# Designing a minibinder for a DUF2867 protein

The surface our binder covers runs along an exposed strand, across the neighbouring sheet, and onto helices near both ends of the target, a DUF2867 domain-containing protein from Pseudomonadota.

Target sequence: MLQRYRDMQGAYADCFAAWVERPVSAAEFIEAFYTTGLFKCERFVLFLIGRGCTDEDARALALGKAEAFAAWTVETRAEDQLLVCDFAKLTRSWLMAVPADGAGTRLYFGSAVVPRAKDRDGNPQPSASFRYLQPVHAFYARALLRAAARKLSRRDPAGG

Starting binder, 64 residues: QKIKVEKVFSQYADEKSKKKKKKKKKKGGSDFDAYLFDEDGNEVPFTEEERKTFEKAYRYDPSQ

Computed backbone of the complex, before any changes:
Amino acid sequence: MLQRYRDMQGAYADCFAAWVERPVSAAEFIEAFYTTGLFKCERFVLFLIGRGCTDEDARALALGKAEAFAAWTVETRAEDQLLVCDFAKLTRSWLMAVPADGAGTRLYFGSAVVPRAKDRDGNPQPSASFRYLQPVHAFYARALLRAAARKLSRRDPAGG
Amino acid sequence: QKIKVEKVFSQYADEKSKKKKKKKKKKGGSDFDAYLFDEDGNEVPFTEEERKTFEKAYRYDPSQ
């Protein structure tokens, strides 16, 4: 899903992975990702610009019952992965959950930013604000994925 | 208690093309340079089966 954006001239792309010691579905991962305390800080900002959302909206997105969530629309959905696009078509977010060794799950969070500016030679590149803030984005992306993985690891200990 | 977050990649399109060529020379075969790196930059195990699953999903494009 993410490759065509990573291959776009002047685009930025990244992908991070985390491992969780239990089976996790893509739907479960998607719901957890958009309902962490950290993501709720972003949802507060979205609320201020008229793009508020609820935990029920995140569940609907995760279950394939909604094609929009806050400031995003579903671009592509499959059993194991989701690709969403912001309403300005500037960014993509990619979420995937895959079975891993030891009855665990590998969780992937990928991002792409399409070029909206040009360099001195006229070549496409991401905006100046993104290029300046790229290290902050990478830190935030890792933090979002960590929060989701931590949430999924704190399963209710029914039965111990 | 701590969740480790590994990096698969973080680069611009032109930079990844150069990296792919280098790794192709070193490794002798992969079209795609999927690796897992911890926060210290050390390679983390990435089984061939798991890497193939990642690459298939990453390349999936139903829109032509």
């Amino acid at each position: 899903m993410l490759q065509r954006y990573r291959d776009m001239q002047g685009a930025y792309a990244d992908c991070f992975a985390a491992w969780v010691e239990r089976p996790v579905s893509a739907a479960e991962f998607i719901e957890a990702f958009y309902t962490t305390g950290l993501f709720k800080c972003e949802r507060f900002v979205l609320f201020l610009i008229g793009r508020g959302c609820t935990d029920e909206d995140a569940r609907a997105l995760a279950l394939g019952k909604a094609e929009a969530f806050a400031a995003w629309t579903v671009e592509t959905r499959a059993e194991d992965q989701l690709l969403v696009c912001d309403f300005a078509k500037l960014t993509r977010s990619w979420l995937m959950a895959v079975p891993a060794d030891g009855a665990g799950t590998r969780l992937y969070f990928g991002s792409a930013v399409v070029p909206r500016a040009k360099d001195r030679d006229g070549n496409p590149q991401p905006s100046a604000s993104f290029r300046y803030l790229q290290p902050v984005h990478a830190f935030y992306a890792r933090a979002l994925l960590r929060a989701a993985a931590r949430k999924l690891s704190r399963r209710d200990p029914a039965g111990g | 208690q701590k969740i480790k977050v590994e990096k698969v990649f973080s680069q611009y399109a032109d930079e990844k093309s150069k990296k792919k060529k280098k790794k192709k020379k070193k490794k002798g075969g992969s079209d795609f340079d999927a690796y897992l790196f911890d926060e210290d930059g050390n390679e983390v195990p990435f089984t061939e089966e798991e890497r193939k699953t990642f690459e298939k999903a990453y390349r999936y494009d139903p829109s032509q």

The binder's first strand pairs with the backbone of target Ala13, Cys15 and Ala17, while its second helix meets the sheet and the target's N-terminus. Every structure and outcome here is computed, not measured. Each variant makes swaps in the incumbent, the best binder so far.

## Variant 1

Do Glu6 to Gln and Pro45 to Leu help or hurt predicted binding? Neither, so the incumbent stays. Position 6 holds target Ala17 through its backbone, which Gln does too. Pro45 has only a glancing contact with target Arg106 to lose.

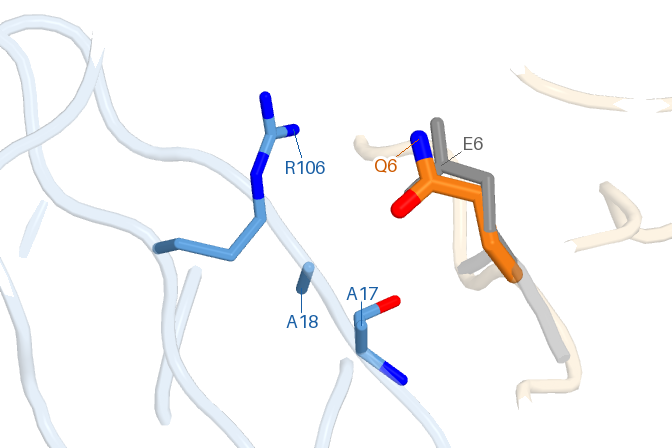
Glu6 to Gln near target Ala17, Ala18 and Arg106, with the old side chain gray, the new orange and target residues blue. In every panel, a dashed line is a polar contact in that particular model; the text goes by what most predictions agree on, which may be fewer bonds.

## Variant 2

Do Glu15 to Lys, Lys24 to Ala, Thr47 to Ser and Tyr58 to Phe tighten or loosen the modelled complex? They tighten it, and all four carry forward. Without its hydroxyl, ring 58 gives up a hydrogen bond to target Arg6 but adds packing against target Trp94, and binder Gln11 now bonds that arginine. A nonpolar ring may suit this spot better, though no swap is isolated.

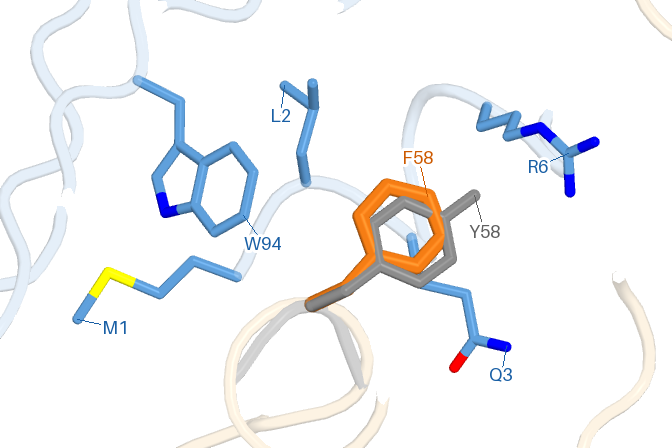
Tyr58 to Phe among target Leu2, Gln3, Arg6 and Trp94.

## Variant 3

Is binding predicted to be better or worse after Lys7 to Ile, Phe9 to Val, Phe32 to Gln and Ala57 to Val? Far worse, and the binder cannot be placed reliably. Phe9 covers target Arg6 and Ala13 through Cys15, probably too much surface for Val. A branched residue at 57 may also crowd target Met96.

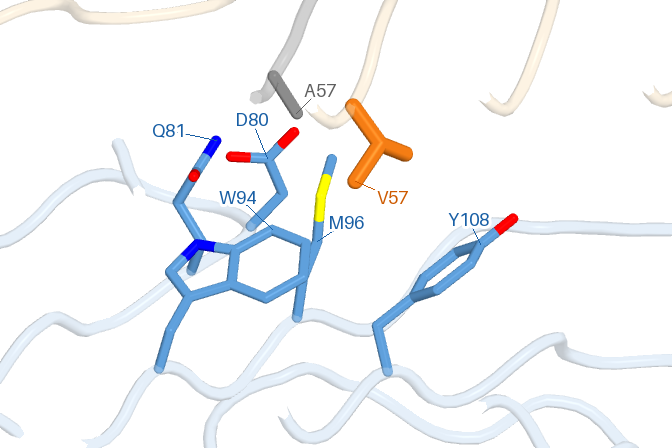
Ala57 to Val near target Gln81, Trp94 and Met96.

## Variant 4

Should Val5 to Asp, Leu36 to Ile, Phe46 to Met and Phe54 to Tyr help or hurt? They hurt predicted binding badly, leaving no trustworthy complex. Val5 rests on target Phe16, and Phe54 among target Cys15, Trp94, Met96 and Tyr108. Burying a charge or hydroxyl in these oily patches could be costly.

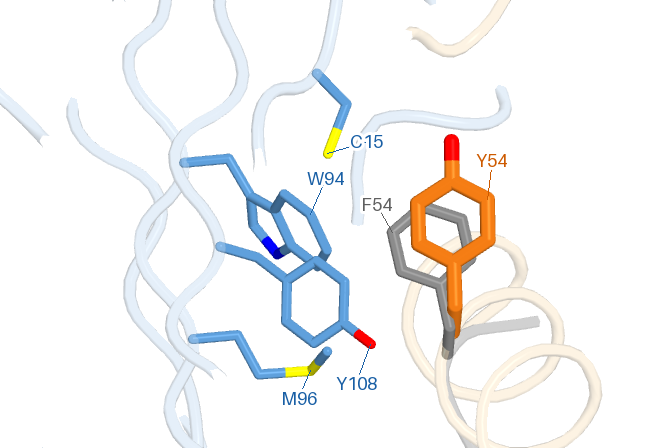
Phe54 to Tyr among target Cys15, Trp94, Met96 and Tyr108.

## Variant 5

In the model, do Val5 to Tyr and Phe9 to Asn tighten or loosen the complex? They loosen it greatly, and its arrangement becomes uncertain. Tyr may be too bulky beside target Phe16, while small, polar Asn lacks the broad face Phe9 lays on the target strand.

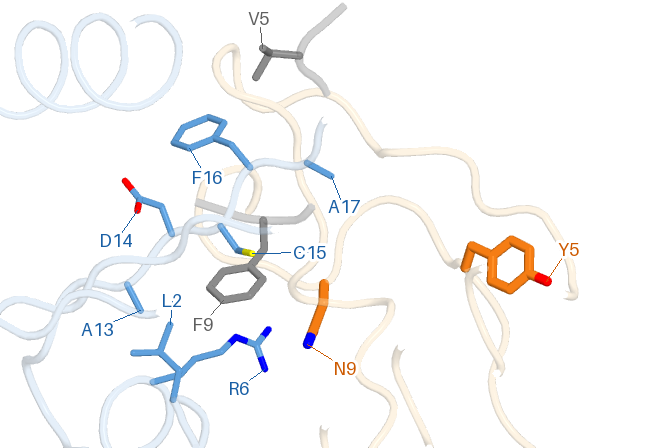
Val5 to Tyr and Phe9 to Asn, overlaid on the incumbent's pose, near target Arg6, Cys15 and Phe16.

## Variant 6

Would the binder fare better or worse with Phe9 to Trp, Ser10 to Ala, Asp31 to Asn and Leu36 to Trp? Far worse in the prediction, with no dependable placement. Trp9 remains aromatic but may not fit, and Ala10 lacks the hydroxyl that bonds target Tyr12.

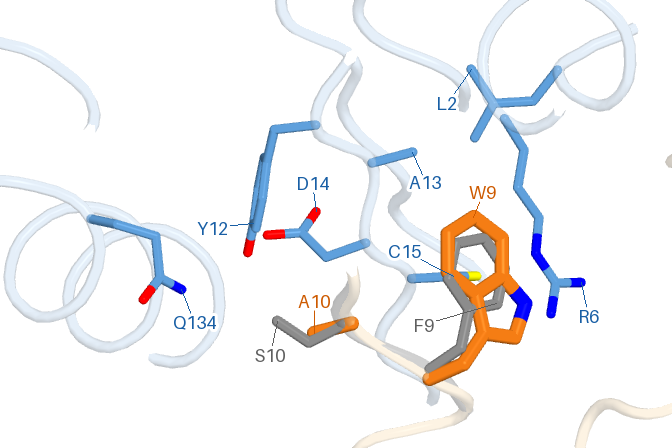
Phe9 to Trp and Ser10 to Ala near target Arg6, Tyr12 and Cys15.

## Variant 7

Do Glu6 to Tyr, Lys18 to Val, Lys21 to Ser and Phe46 to Trp help or hurt predicted binding? They help, and all four join the incumbent. Where two lysines made no lasting contact, Val18 leans on target Asp7 and Ser21 hydrogen-bonds target Arg6 and Asp7. Trp46, with its larger ring and NH donor, packs against and hydrogen-bonds target Tyr108. Tyr6 simply keeps the backbone pairing. These contributions cannot be separated.

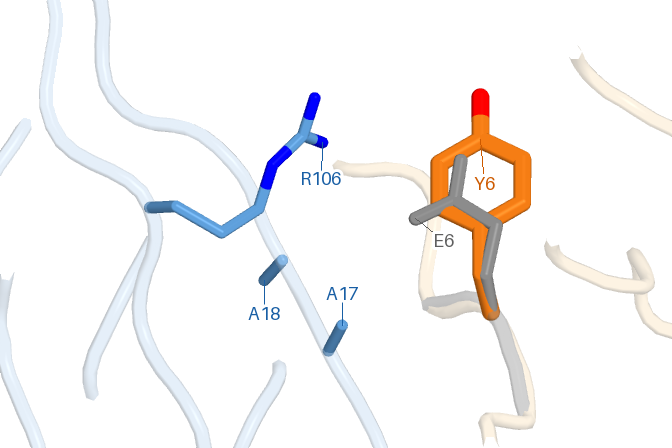
Glu6 to Tyr near target Ala17, Ala18 and Arg106.

## Variant 8

Is the modelled complex tighter or looser after Tyr6 to Leu, Lys15 to Glu, Arg59 to Lys and Tyr60 to Leu? Looser. Positions 6, 59 and 60 keep their contacts, but Glu15 only grazes target Gln9, where Lys packed. Binder Val18 also leaves target Asp7, and Ser21 and Asp31 release target Arg6, suggesting a less settled first helix.

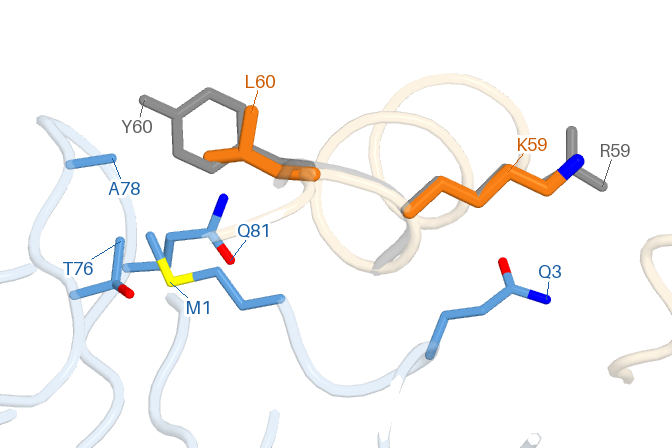
Tyr60 to Leu and Arg59 to Lys near target Met1, Gln3 and Thr76.

## Variant 9

Should we expect better or worse binding from Phe58 to Tyr and Arg59 to Leu? Worse, by prediction. Leu59 still lies against target Gln3, but Tyr58 trades packing on target Trp94 for a hydrogen bond to that glutamine. This again suggests a preference for the plain ring.

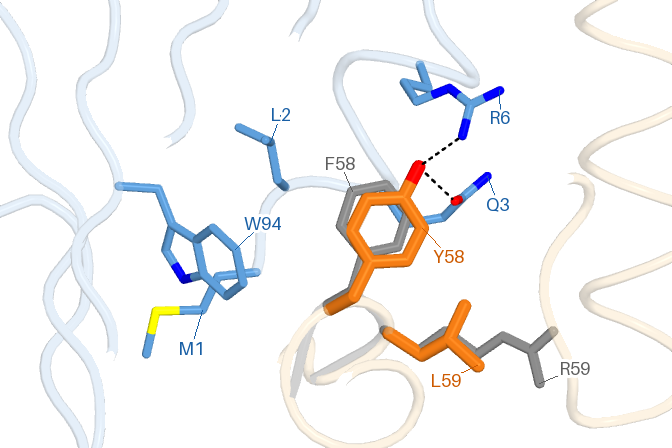
Phe58 to Tyr and Arg59 to Leu near target Gln3, Arg6 and Trp94.

## Variant 10

Do Val8 to Phe and Val18 to Ala help or hurt? They hurt predicted binding severely. Phe8 keeps its backbone bond to target Cys15 yet loses target Tyr108, so a larger side chain need not pack more. Ala18 loses target Asp7, and binder Ser21 drops both its hydrogen bonds to the target.

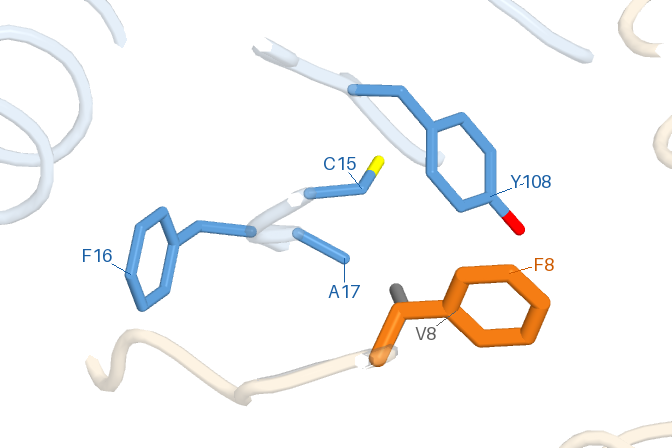
Val8 to Phe near target Cys15, Phe16 and Tyr108.

## Variant 11

Do Phe9 to Lys, Glu50 to Lys, Phe58 to Tyr and Ser63 to Thr tighten or loosen the modelled complex? They loosen it sharply. Lys9 holds nothing steadily, and neighbouring bonds to target Tyr12 and Ala13 vanish. Reversing the charge at 50 removes the salt bridge to target Arg106. Tyr58 does reach target Trp94 here, so the hydroxyl does not forbid that contact.

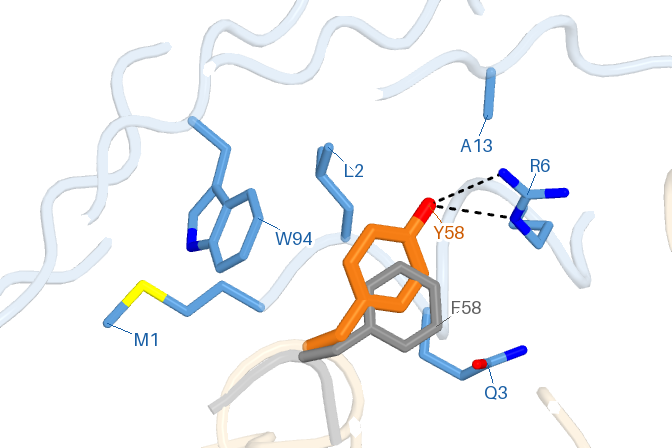
Phe58 to Tyr among target Leu2, Gln3, Arg6 and Trp94.

## Variant 12

Is predicted binding better or worse with Tyr6 to Asn, Ser10 to Thr, Leu36 to Glu and Glu50 to Lys? Much worse, despite new salt bridges from Glu36 to target Arg106 and Lys50 to target Asp101. Thr10 touches target Tyr12 without the hydrogen bond, and binder Val18 and Ser21 lose their contacts. Those losses may outweigh the exposed ion pairs.

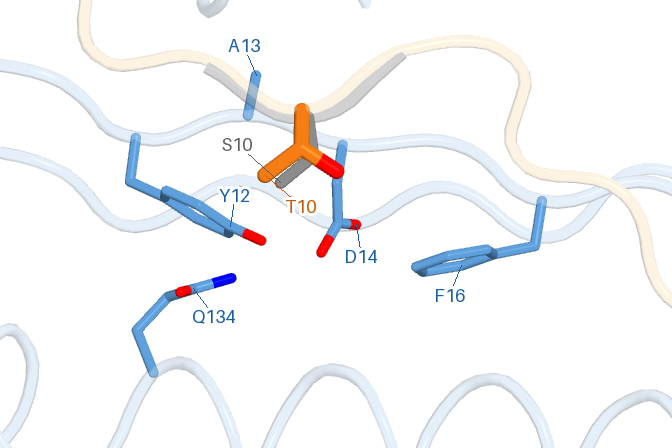
Ser10 to Thr near target Tyr12 and Asp14.

## Variant 13

Would Lys7 to Asp and Val18 to Leu help or hurt? They hurt modelled binding. Asp7 still meets target Phe16, but further along, binder Phe9 and Ser10 lose their hydrogen bonds to the target. Leu18 misses target Asp7, as Ala did, hinting that valine's shape matters.

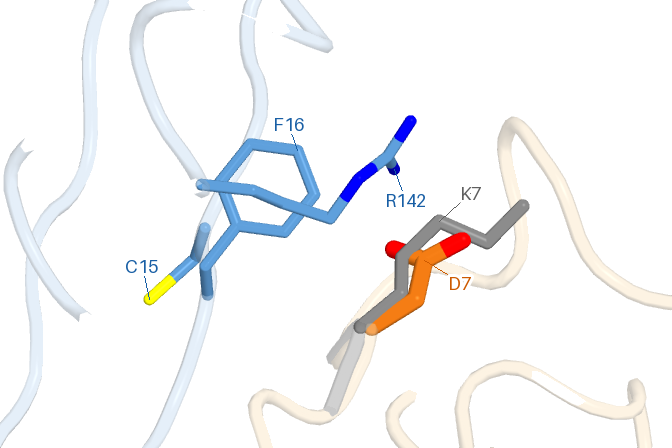
Lys7 to Asp near target Cys15, Phe16 and Arg142.

## Variant 14

Does the computed complex tighten or loosen with Val8 to Tyr, Phe9 to Ala, Ala13 to Val and Asp38 to Glu? It loosens drastically, and no convincing arrangement emerges. Adding bulk at 8 while removing the ring at 9 plausibly spoils the fit around target Cys15.

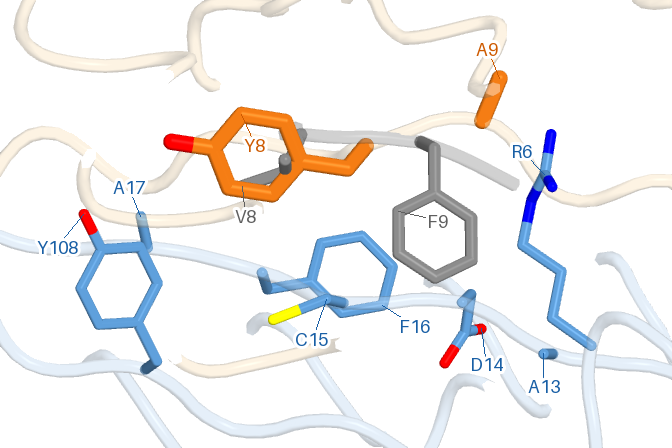
Val8 to Tyr and Phe9 to Ala near target Arg6, Cys15 and Tyr108.

## Variant 15

Would binding be better or worse after Lys4 to Thr, Phe32 to Leu, Thr53 to Glu and Phe58 to Arg? Far worse, the model predicts, with the binder's position unresolved. Thr53 sits on target Val98, and Phe58 against target Leu2 and Trp94. These nonpolar partners probably accommodate charges poorly.

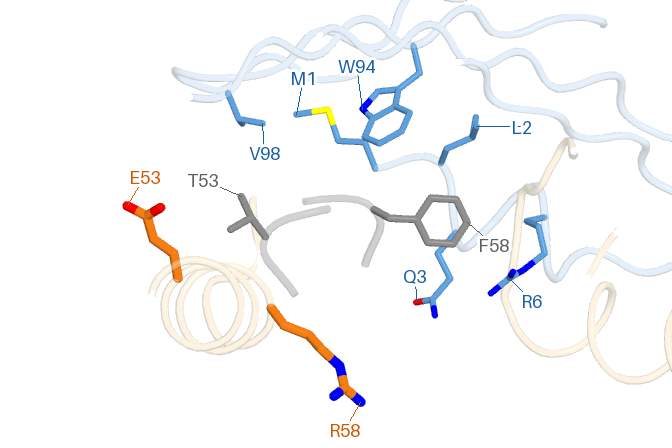
Phe58 to Arg and Thr53 to Glu, overlaid on the incumbent's pose, near target Leu2, Arg6, Trp94 and Val98.

## Variant 16

Do Ile3 to Tyr and Leu36 to Asp help or hurt predicted binding? They hurt. Tyr3 reaches along the target helix to Ser153 but stops packing against target Arg146. Asp36 loses leucine's light contacts, and binder Trp46 no longer hydrogen-bonds target Tyr108. Either swap could be responsible.

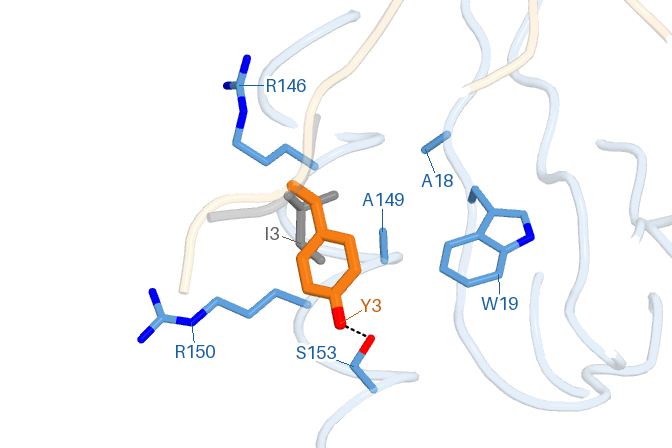
Ile3 to Tyr near target Arg146, Ala149, Arg150 and Ser153.

## Variant 17

In the model, do Phe9 to Arg, Trp46 to Val, Arg59 to Gln and Tyr60 to Met tighten or loosen the complex? They loosen it greatly, leaving no reliable structure. Arg9 would bring positive charge beside target Arg6, and the Val46 side chain cannot hydrogen-bond target Tyr108; both may contribute.

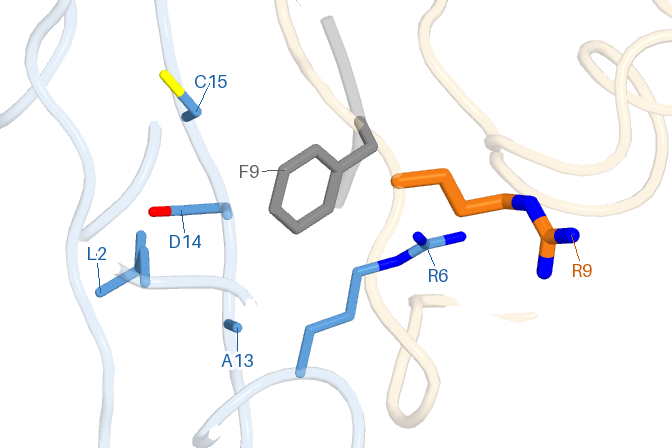
Phe9 to Arg near target Arg6, Ala13, Asp14 and Cys15.

## Variant 18

Is binding expected to be better or worse after Asp14 to Thr and Ala57 to Gly? Better, and both swaps are kept. Thr14 brushes target Gln9, and binder Ala13 now packs against it. Gly57 retains the backbone's bonds to target Met1 and Gln81 but loses packing on target Met96. These small changes do not clearly explain the gain.

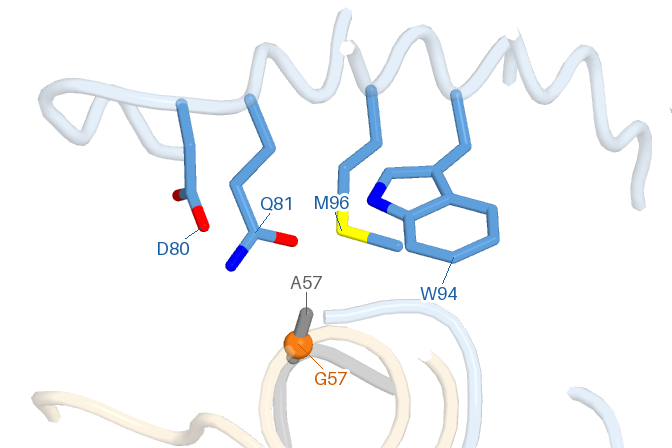
Ala57 to Gly near target Gln81, Trp94 and Met96.

## What this target wants

Variant 18 is the best overall, with far better predicted binding than the start. It combines the swaps of variants 2, 7 and 18.

Final binder: QKIKVYKVFSQYATKKSVKKSKKAKKKGGSDFDAYLFDEDGNEVPWSEEERKTFEKGFRYDPSQ

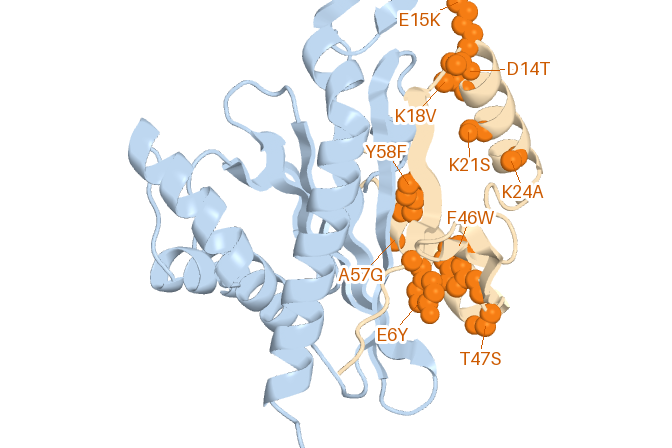
The final complex, target pale blue and binder pale orange, with side chains that differ from the start as orange spheres.

Because swaps always come in groups, each preference is an inference. The predictions favor a binder strand paired with the target's, carrying compact Val8 against target Cys15 and Tyr108, Phe9 across target Arg6 and the strand, and a Ser10 hydroxyl for target Tyr12. Every variant replacing Phe9 fares far worse.

They also favor nonpolar rings at binder 54 and 58 around target Trp94, Trp46 against target Tyr108, and an acid at 50 for target Arg106. Binder Val18 and Ser21 suit target Asp7, while aliphatic Ile3 and Val5 suit the target's C-terminal helix. They disfavor rings at 8, charges on the nonpolar patches, and new salt bridges gained at the expense of existing packing and hydrogen bonds.